A tyrosine in a surface loop is the most distinctive residue of the site studied here, on a family 6 carbohydrate-binding protein from Methanosarcina. It is the only aromatic side chain in a patch of strands and loops made largely of threonine, serine and asparagine. All structures and effects on binding described below are computed by a predictive model, and none is measured.

Target sequence: MLPVANFSSNVTEGYVSLSVQFTDLSENATSVNWDFGDGNYSTEQNPVHTYFAAGNYTVNLTAVNENGTSSMIANITVLEKPVSQWDFSPKEPASGDVLNIKGGIFREKKSTYL

Starting sequence of the 94-residue minibinder: SDSGGGGGDSEKNFRVLVILINFYLDQVKKNPKAFKSAVVAITEYLKDKDFSKEQLRKILELLEELKELVKDIKDKELKKEFEELIEKVRERIQ

Backbone model:
């Protein structure tokens, strides 16, 4: 019976540095090989892998037994941390009204939801 | 395992390793960047498993075939790692 590669991850997206727990769900596999898409590899069954740079990574799990191989892929997206609104405060002082001025100038930090 | 120079677990492990190496021979033909994956996977599979000397000779033949496929790859450190793997297999045959 051929192996059936299958896996899950605890996240598929997050900010750098992103640690991802992968879980092997393969059937009929004697061994597995992980290619994390960033030049790193593992033969652990349920590895934790950390991505240190932003990018889109294709993860490939290969399951092997005495009858053959099977592979499954999925993508992990690693994002740069968002810039807080303080980082773009070219406020328009100007005229008098505008800005941002409250406490922090505004709390428009979208970093809270990823 | 010590049960088995040519016995049950050794024969199963041998079939798996042959399939693994043939898989990587095909992948490396398509894309030489798969060579690093091959070295990692083959090294790990050989690390703690017993094989008969006849099985190791057949494994060595396949590894020599992979070596020929990658002879022009410029990553000297990876090629050295692979050569060390081959030499460890030769030592186990003796």
């Amino acid at each position: 019976m051929l192996p059936v590669a299958n896996f899950s991850s605890n996240v598929t997206e997050g900010y750098v540095s992103l640690s991802v727990q992968f879980t092997d769900l393969s059937e009929n596999a004697t061994s597995v090989n992980w290619d994390f898409g960033d030049g790193n590899y593992s033969t652990e069954q349920n590895p934790v892998h950390t991505y240190f740079a932003a990018g889109n990574y294709t993860v490939n799990l290969t399951a092997v037994n005495e009858n053959g191989t099977s592979s499954m892929i999925a993508n992990i997206t690693v994002l740069e941390k968002p810039v807080s609104q303080w980082d773009f405060s070219p406020k328009e002082p100007a005229s008098g009204d505008v800005l941002n001025i409250k406490g922090g100038i505004f709390r428009e930090k979208k970093s809270t939801y990823l | 395992s010590d049960s088995g120079g040519g016995g049950g677990d050794s024969e199963k492990n041998f079939r798996v390793l042959v399939i693994l190496i043939n898989f990587y021979l095909d992948q490396v033909k398509k894309n030489p960047k798969a060579f690093k994956s091959a070295v990692v996977a083959i090294t790990e599979y050989l690390k703690d498993k017993d094989f008969s000397k006849e099985q190791l000779r057949k494994i060595l033949e396949l590894l020599e075939e992979l070596k020929e496929l990658v002879k022009d790859i410029k990553d000297k450190e990876l090629k050295k790692e692979f050569e060390e793997l081959i030499e460890k297999v030769r030592e186990r045959i003796q």

The model cannot place this starting design on the target with confidence. Each variant is made from, and compared with, the parent sequence, meaning the best design up to that point. Mutations are always in the binder.

## Serine 37 to aspartate

The first mutation, serine 37 to aspartate, lies in helix 2, where the serine has no reliable contacts. The variant underperforms in silico. Its placement is also uncertain, so no contact explains the result.

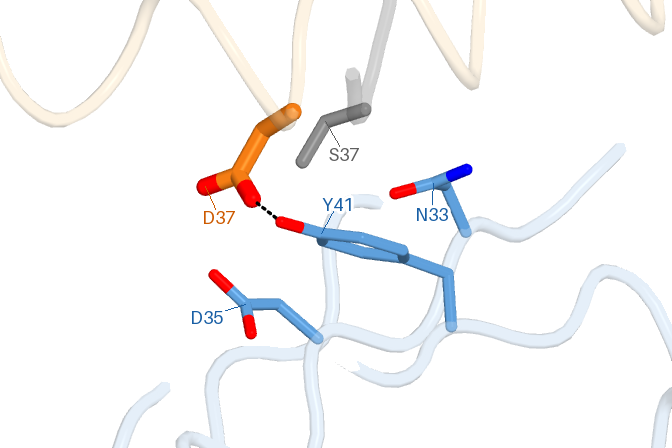
Serine 37 to aspartate with target Asn33, Asp35 and Tyr41, showing the old side chain in gray, the new in orange and target residues in blue. Throughout, dashed lines are the polar contacts of just the one model drawn; the discussion ignores those that don't recur across predictions.

## Positions 16 and 33

Valine 16 to alanine in helix 1 is combined with lysine 33 to tyrosine in helix 2. Neither original residue has a known partner. Predicted affinity falls, the binder remains unplaced, and the two effects cannot be separated.

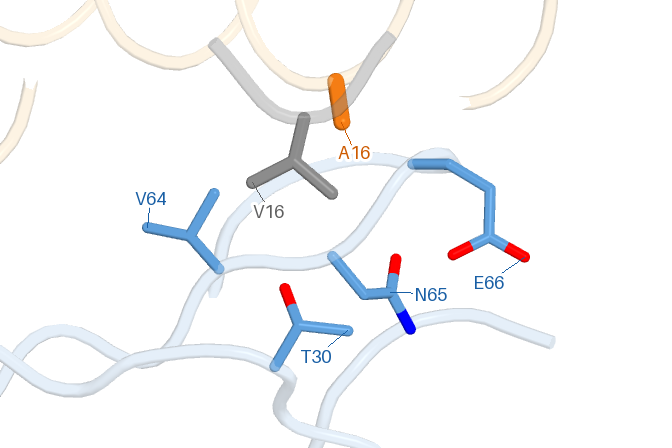
Valine 16 to alanine with target Thr30, Val64, Asn65 and Glu66.

## Valine 16 to leucine

Valine 16 to leucine lengthens a hydrophobic side chain whose contacts are still undefined. The mutation is predicted to be deleterious. No dependable binding mode emerges to show why.

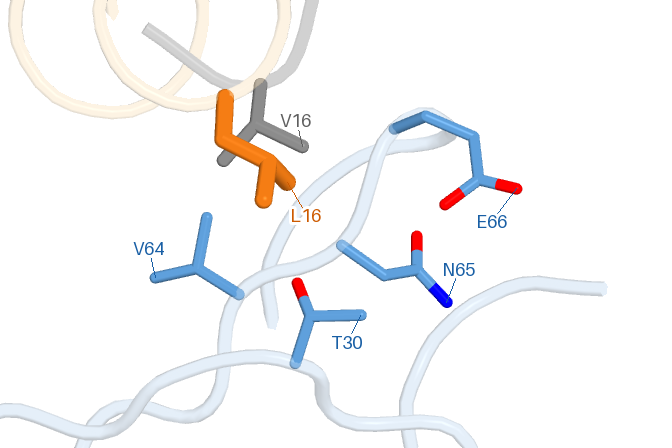
Valine 16 to leucine with target Thr30, Val64, Asn65 and Glu66.

## Positions 19 and 44

Isoleucine 19 to alanine in helix 1 accompanies glutamate 44 to arginine in helix 2, both at positions without established contacts. The modelled interaction gets weaker. The complex stays ill defined, and either mutation could be responsible.

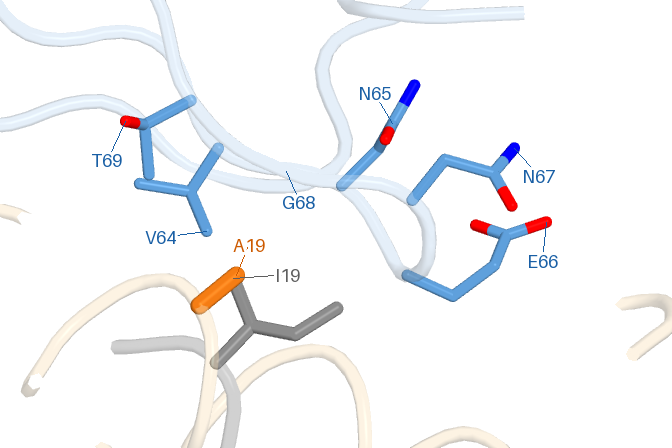
Isoleucine 19 to alanine with target Val64 and residues Asn65 to Thr69.

## Glutamate 44 to lysine

Glutamate 44 to lysine reverses the charge of a residue with no assigned partner. This variant outperforms the starting design in silico and becomes the parent sequence. The binder now adopts a defined position, in which Lys44 only grazes target Thr43. So faint a contact explains little, but removing a negative charge may ease the approach to a target that is acidic overall. If so, the loss of Ile19 could have masked a similar benefit from arginine.

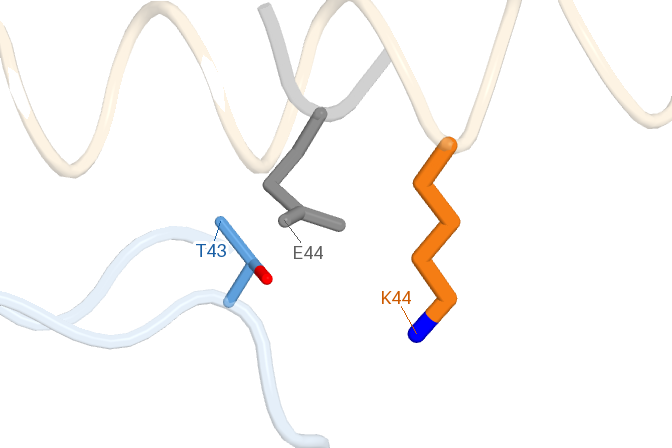
Glutamate 44 to lysine with target Thr43.

## Tyrosine 45 to tryptophan

In helix 2, tyrosine 45 to tryptophan replaces a ring that rests against target Thr30. The change is predicted to be advantageous and is carried forward. Trp45 keeps the same partner, and its broader ring probably covers the threonine more fully.

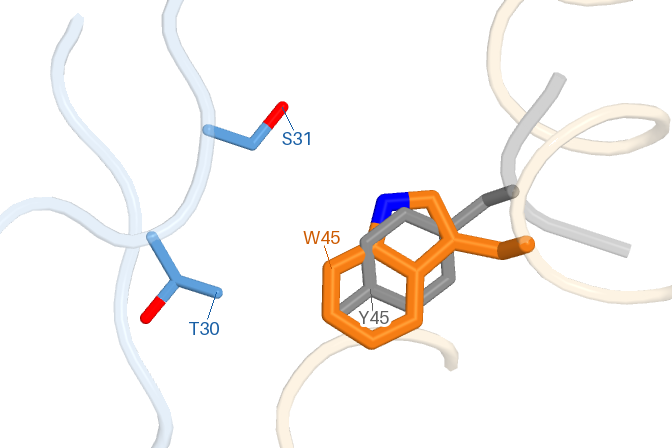
Tyrosine 45 to tryptophan with target Thr30 and Ser31.

## Lysine 12 to alanine

Lysine 12 to alanine shortens a helix 1 residue that lies against target Glu66. Predicted affinity falls. Alanine still reaches the glutamate, so the likely loss is the attraction between opposite charges.

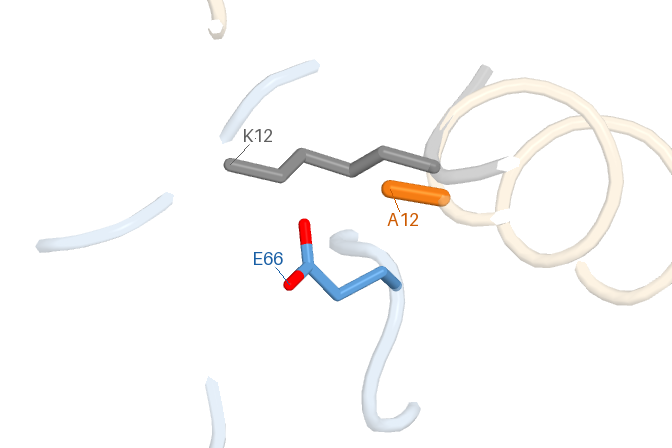
Lysine 12 to alanine with target Glu66.

## Positions 16 and 37

Valine 16 to alanine is now paired with serine 37 to threonine. The valine contacts target Thr30, Asn65 and Glu66, while the serine only brushes target Asn33, Tyr41, Ser42 and Thr43. The modelled interaction gets stronger, and both mutations enter the parent sequence.

Ala16 retains only Glu66, whereas Thr37 sits firmly against Tyr41, Ser42 and Thr43. Elsewhere, binder Leu20 gains contact with target Val64, and binder Trp45 forms a hydrogen bond to target Ser31. A smaller residue at 16 may let the helices settle while threonine's methyl group fills a gap, but neither mutation can be credited alone.

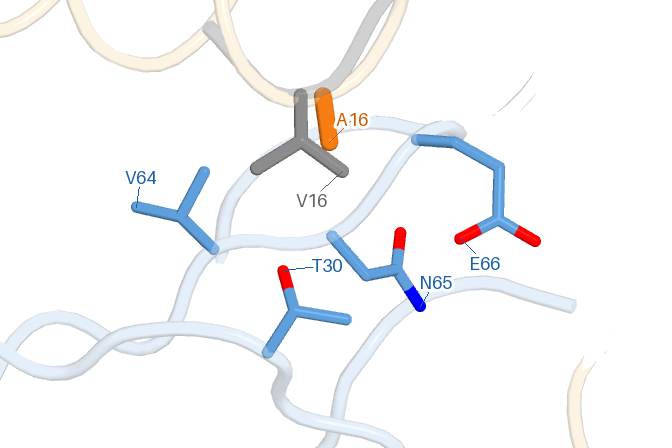
Valine 16 to alanine with target Thr30, Val64, Asn65 and Glu66.

## Asparagine 31 to leucine

Asparagine 31 to leucine alters the loop between the helices, where the asparagine touches target Tyr41 and hydrogen-bonds to it. The mutation is predicted to be severely damaging. The model no longer places the binder reliably. The lost hydrogen bond could be the cause, as could a bulky hydrophobic group that fits the loop poorly.

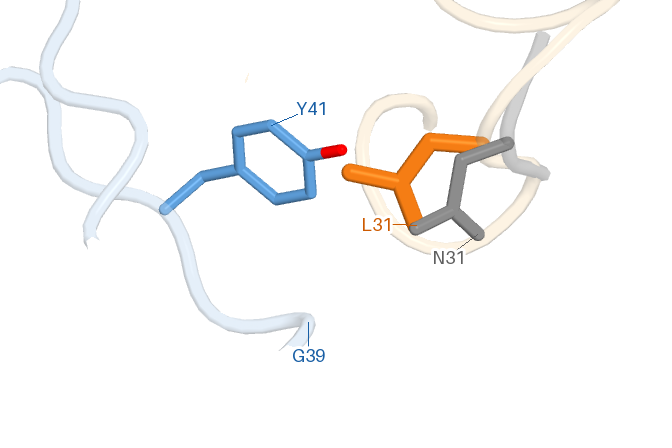
Asparagine 31 to leucine, laid onto the earlier design's pose, with target Gly39 and Tyr41.

## Alanine 34 to threonine

Alanine 34 to threonine enlarges a helix 2 residue that also lies against target Tyr41. Predicted affinity falls sharply. The contact persists, and binder Ala16 even gains one with target Asn65, so the contacts alone do not explain the drop. A branched side chain may crowd the ring, and threonine also favors helices less than alanine does.

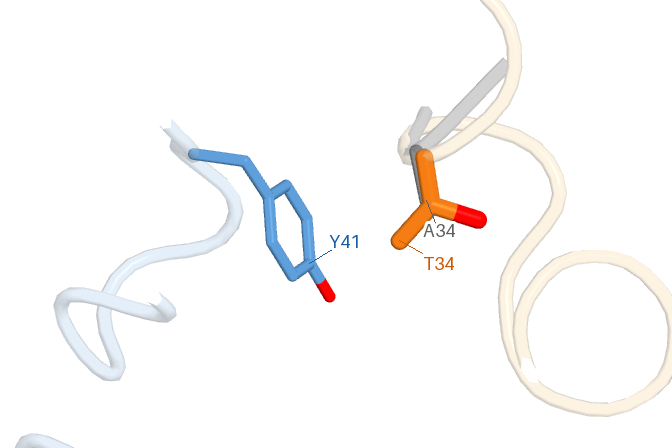
Alanine 34 to threonine with target Tyr41.

## Alanine 16 to lysine

Alanine 16 to lysine puts a positive charge where the alanine touches target Glu66. The variant underperforms by a wide margin in silico. Its binding mode becomes uncertain, which suggests that there is too little room for a long side chain, whatever its charge.

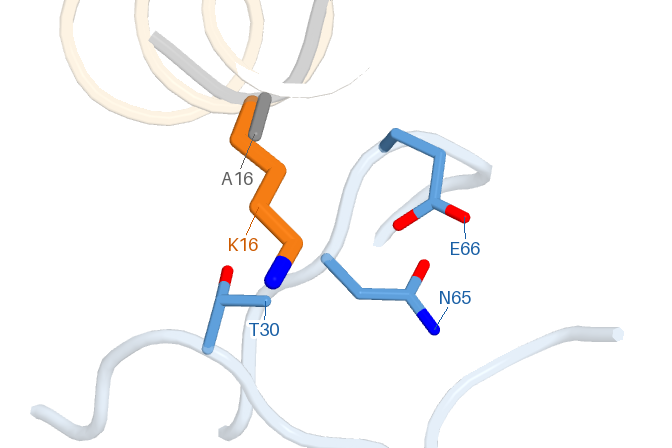
Alanine 16 to lysine, laid onto the earlier design's pose, with target Thr30, Asn65 and Glu66.

## Arginine 15 to alanine

Arginine 15 to alanine removes another helix 1 side chain that leans on target Glu66. The modelled interaction weakens. Ala15 still meets the glutamate and binder Ala16 picks up target Asn65, but these contacts apparently cannot replace the positive charge.

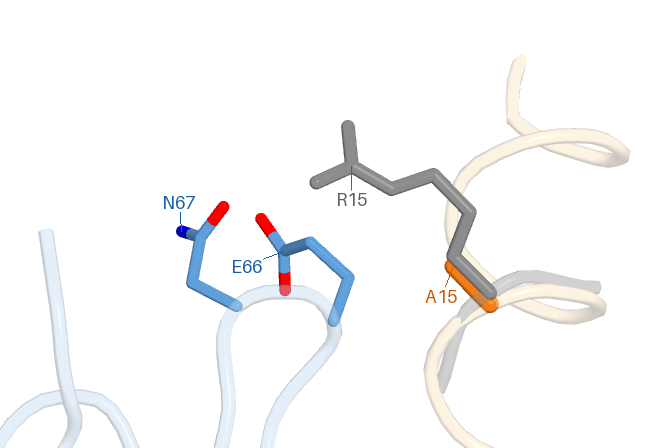
Arginine 15 to alanine with target Glu66 and Asn67.

## Leucine 20 to histidine

Leucine 20 to histidine changes a helix 1 residue in hydrophobic contact with target Val64. The effect is predicted to be strongly deleterious. His20 keeps that contact and hydrogen-bonds to target Ser31, while binder Trp45 loses its own bond to the serine. One hydrogen bond thus replaces another, and the polar ring is probably a poorer partner for valine.

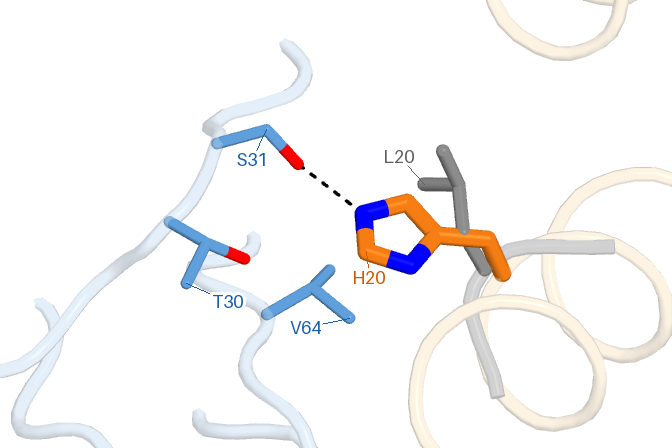
Leucine 20 to histidine with target Thr30, Ser31 and Val64.

## Phenylalanine 23 to methionine

Further along helix 1, phenylalanine 23 to methionine replaces a ring lying over target Asn33 and Thr62. This variant underperforms its parent in silico. Methionine keeps both partners, and binder Ala16 adds target Asn65. A flexible chain plausibly covers the strand surface less well than a flat, rigid ring.

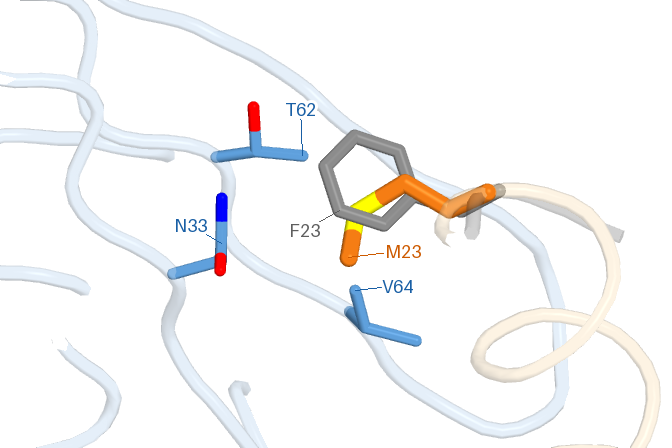
Phenylalanine 23 to methionine with target Asn33, Thr62 and Val64.

## Positions 16 and 19

Alanine 16 to arginine is made together with isoleucine 19 to threonine. The alanine touches target Glu66, and the isoleucine spans target Val64, Glu66, Asn67 and Gly68. The modelled interaction gets much weaker, and the binder loses its defined position. Crowding at 16 would agree with the lysine result, but the loss of hydrophobic surface at 19 could matter as well.

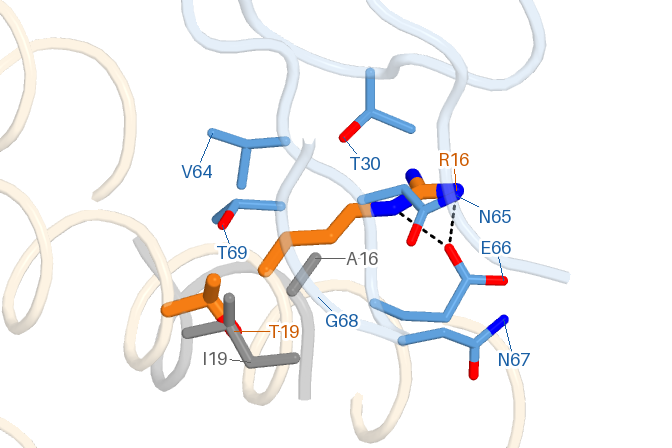
Isoleucine 19 to threonine and alanine 16 to arginine with target Thr30, Val64, Glu66, Asn67 and Gly68.

## Asparagine 31 to alanine

Asparagine 31 to alanine trims the loop residue that touches and hydrogen-bonds to target Tyr41. Predicted affinity rises, and the variant becomes the parent sequence. Ala31 makes only glancing contact with the ring, so the hydrogen bond appears dispensable. Leucine's earlier result is therefore more likely due to its bulk and shape, and a small residue may leave the tyrosine room to fit against helix 2.

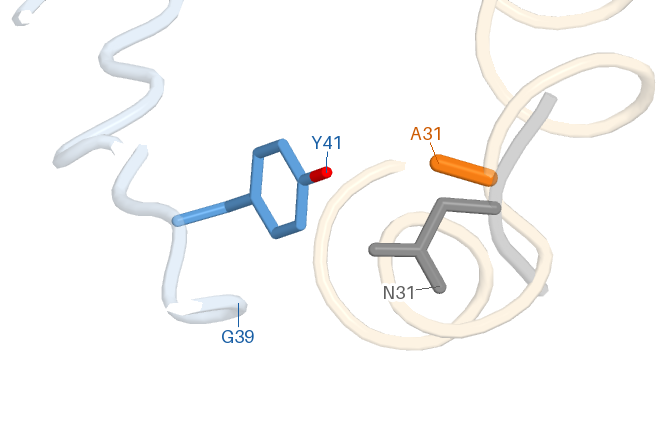
Asparagine 31 to alanine with target Gly39 and Tyr41.

## Positions 40 and 41

Valine 40 to phenylalanine and alanine 41 to glutamine enlarge two helix 2 residues that skim target Thr43. Together they are predicted to be damaging. Gln41 makes fuller contact with the threonine and Phe40 stays marginal, while binder Thr37 loses target Ser42. The added bulk may shift the helix, although the share of each mutation is unknown.

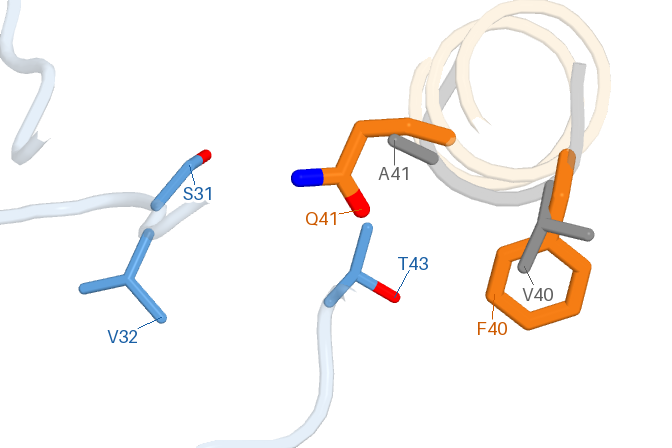
Alanine 41 to glutamine and valine 40 to phenylalanine with target Ser31, Val32 and Thr43.

## Lysine 12 to alanine in a new background

Lysine 12 to alanine is tested on the current parent sequence, where the lysine still contacts target Glu66. Predicted affinity falls steeply this time. Ala12 keeps the contact, but binder Tyr24, further along the helix, no longer rests against target Asn33. Losing the charge may therefore disturb the seating of helix 1 as a whole.

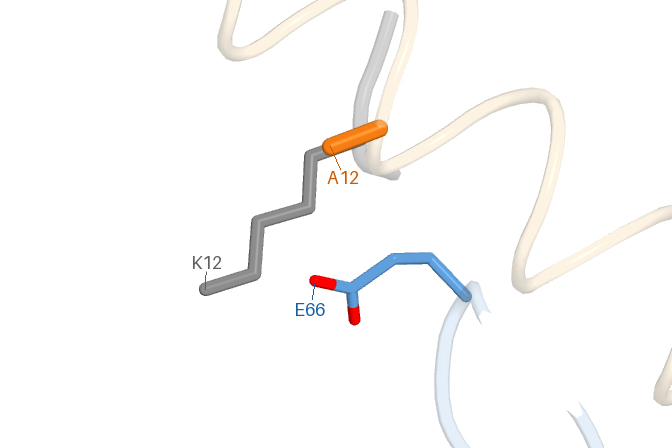
Lysine 12 to alanine with target Glu66.

## What the target favors

The best design overall carries valine 16 to alanine, asparagine 31 to alanine, serine 37 to threonine, glutamate 44 to lysine and tyrosine 45 to tryptophan. It far outperforms the starting design in silico, and its interface is predicted with confidence.

Final sequence: SDSGGGGGDSEKNFRALVILINFYLDQVKKAPKAFKTAVVAITKWLKDKDFSKEQLRKILELLEELKELVKDIKDKELKKEFEELIEKVRERIQ

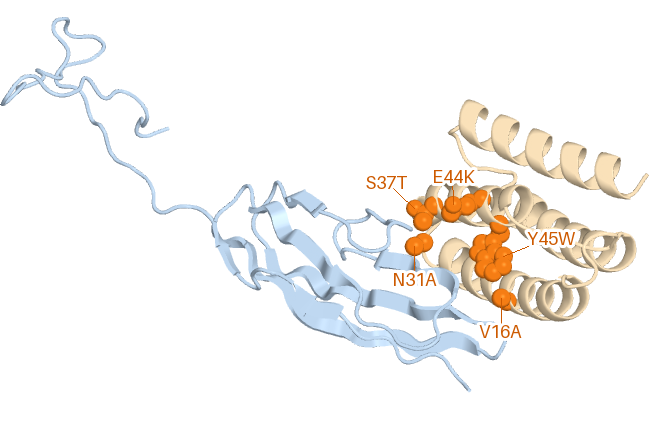
The final complex, with the target in pale blue, the binder in pale orange and the side chains that differ from the start as orange spheres.

Around target Glu66, the predictions favor positive charges at binder positions 12 and 15, with a small residue at 16. Over the strands they favor hydrophobic and aromatic side chains: Leu20 on target Val64 and Ser31, Phe23 on target Asn33 and Thr62, and Trp45 on target Thr30 with a hydrogen bond to Ser31. Binder Ile19 also covers target Val64 and its adjoining loop, though it is never mutated alone. Binder Tyr24 hydrogen-bonds to target Asn33, and binder Gln27 and Lys33 touch target Tyr41 and Gly39 respectively, but their individual contributions are untested.

Target Tyr41 appears to prefer compact neighbors, with alanine at binder positions 31 and 34 and threonine at 37. Near target Thr43, lysine is favored over glutamate at binder position 44. The predictions argue against long side chains at 16, bulk at 31 or 34, enlarging 40 and 41 together, a polar ring at 20, and removing either positive charge beside Glu66, even when the change adds a contact or a hydrogen bond.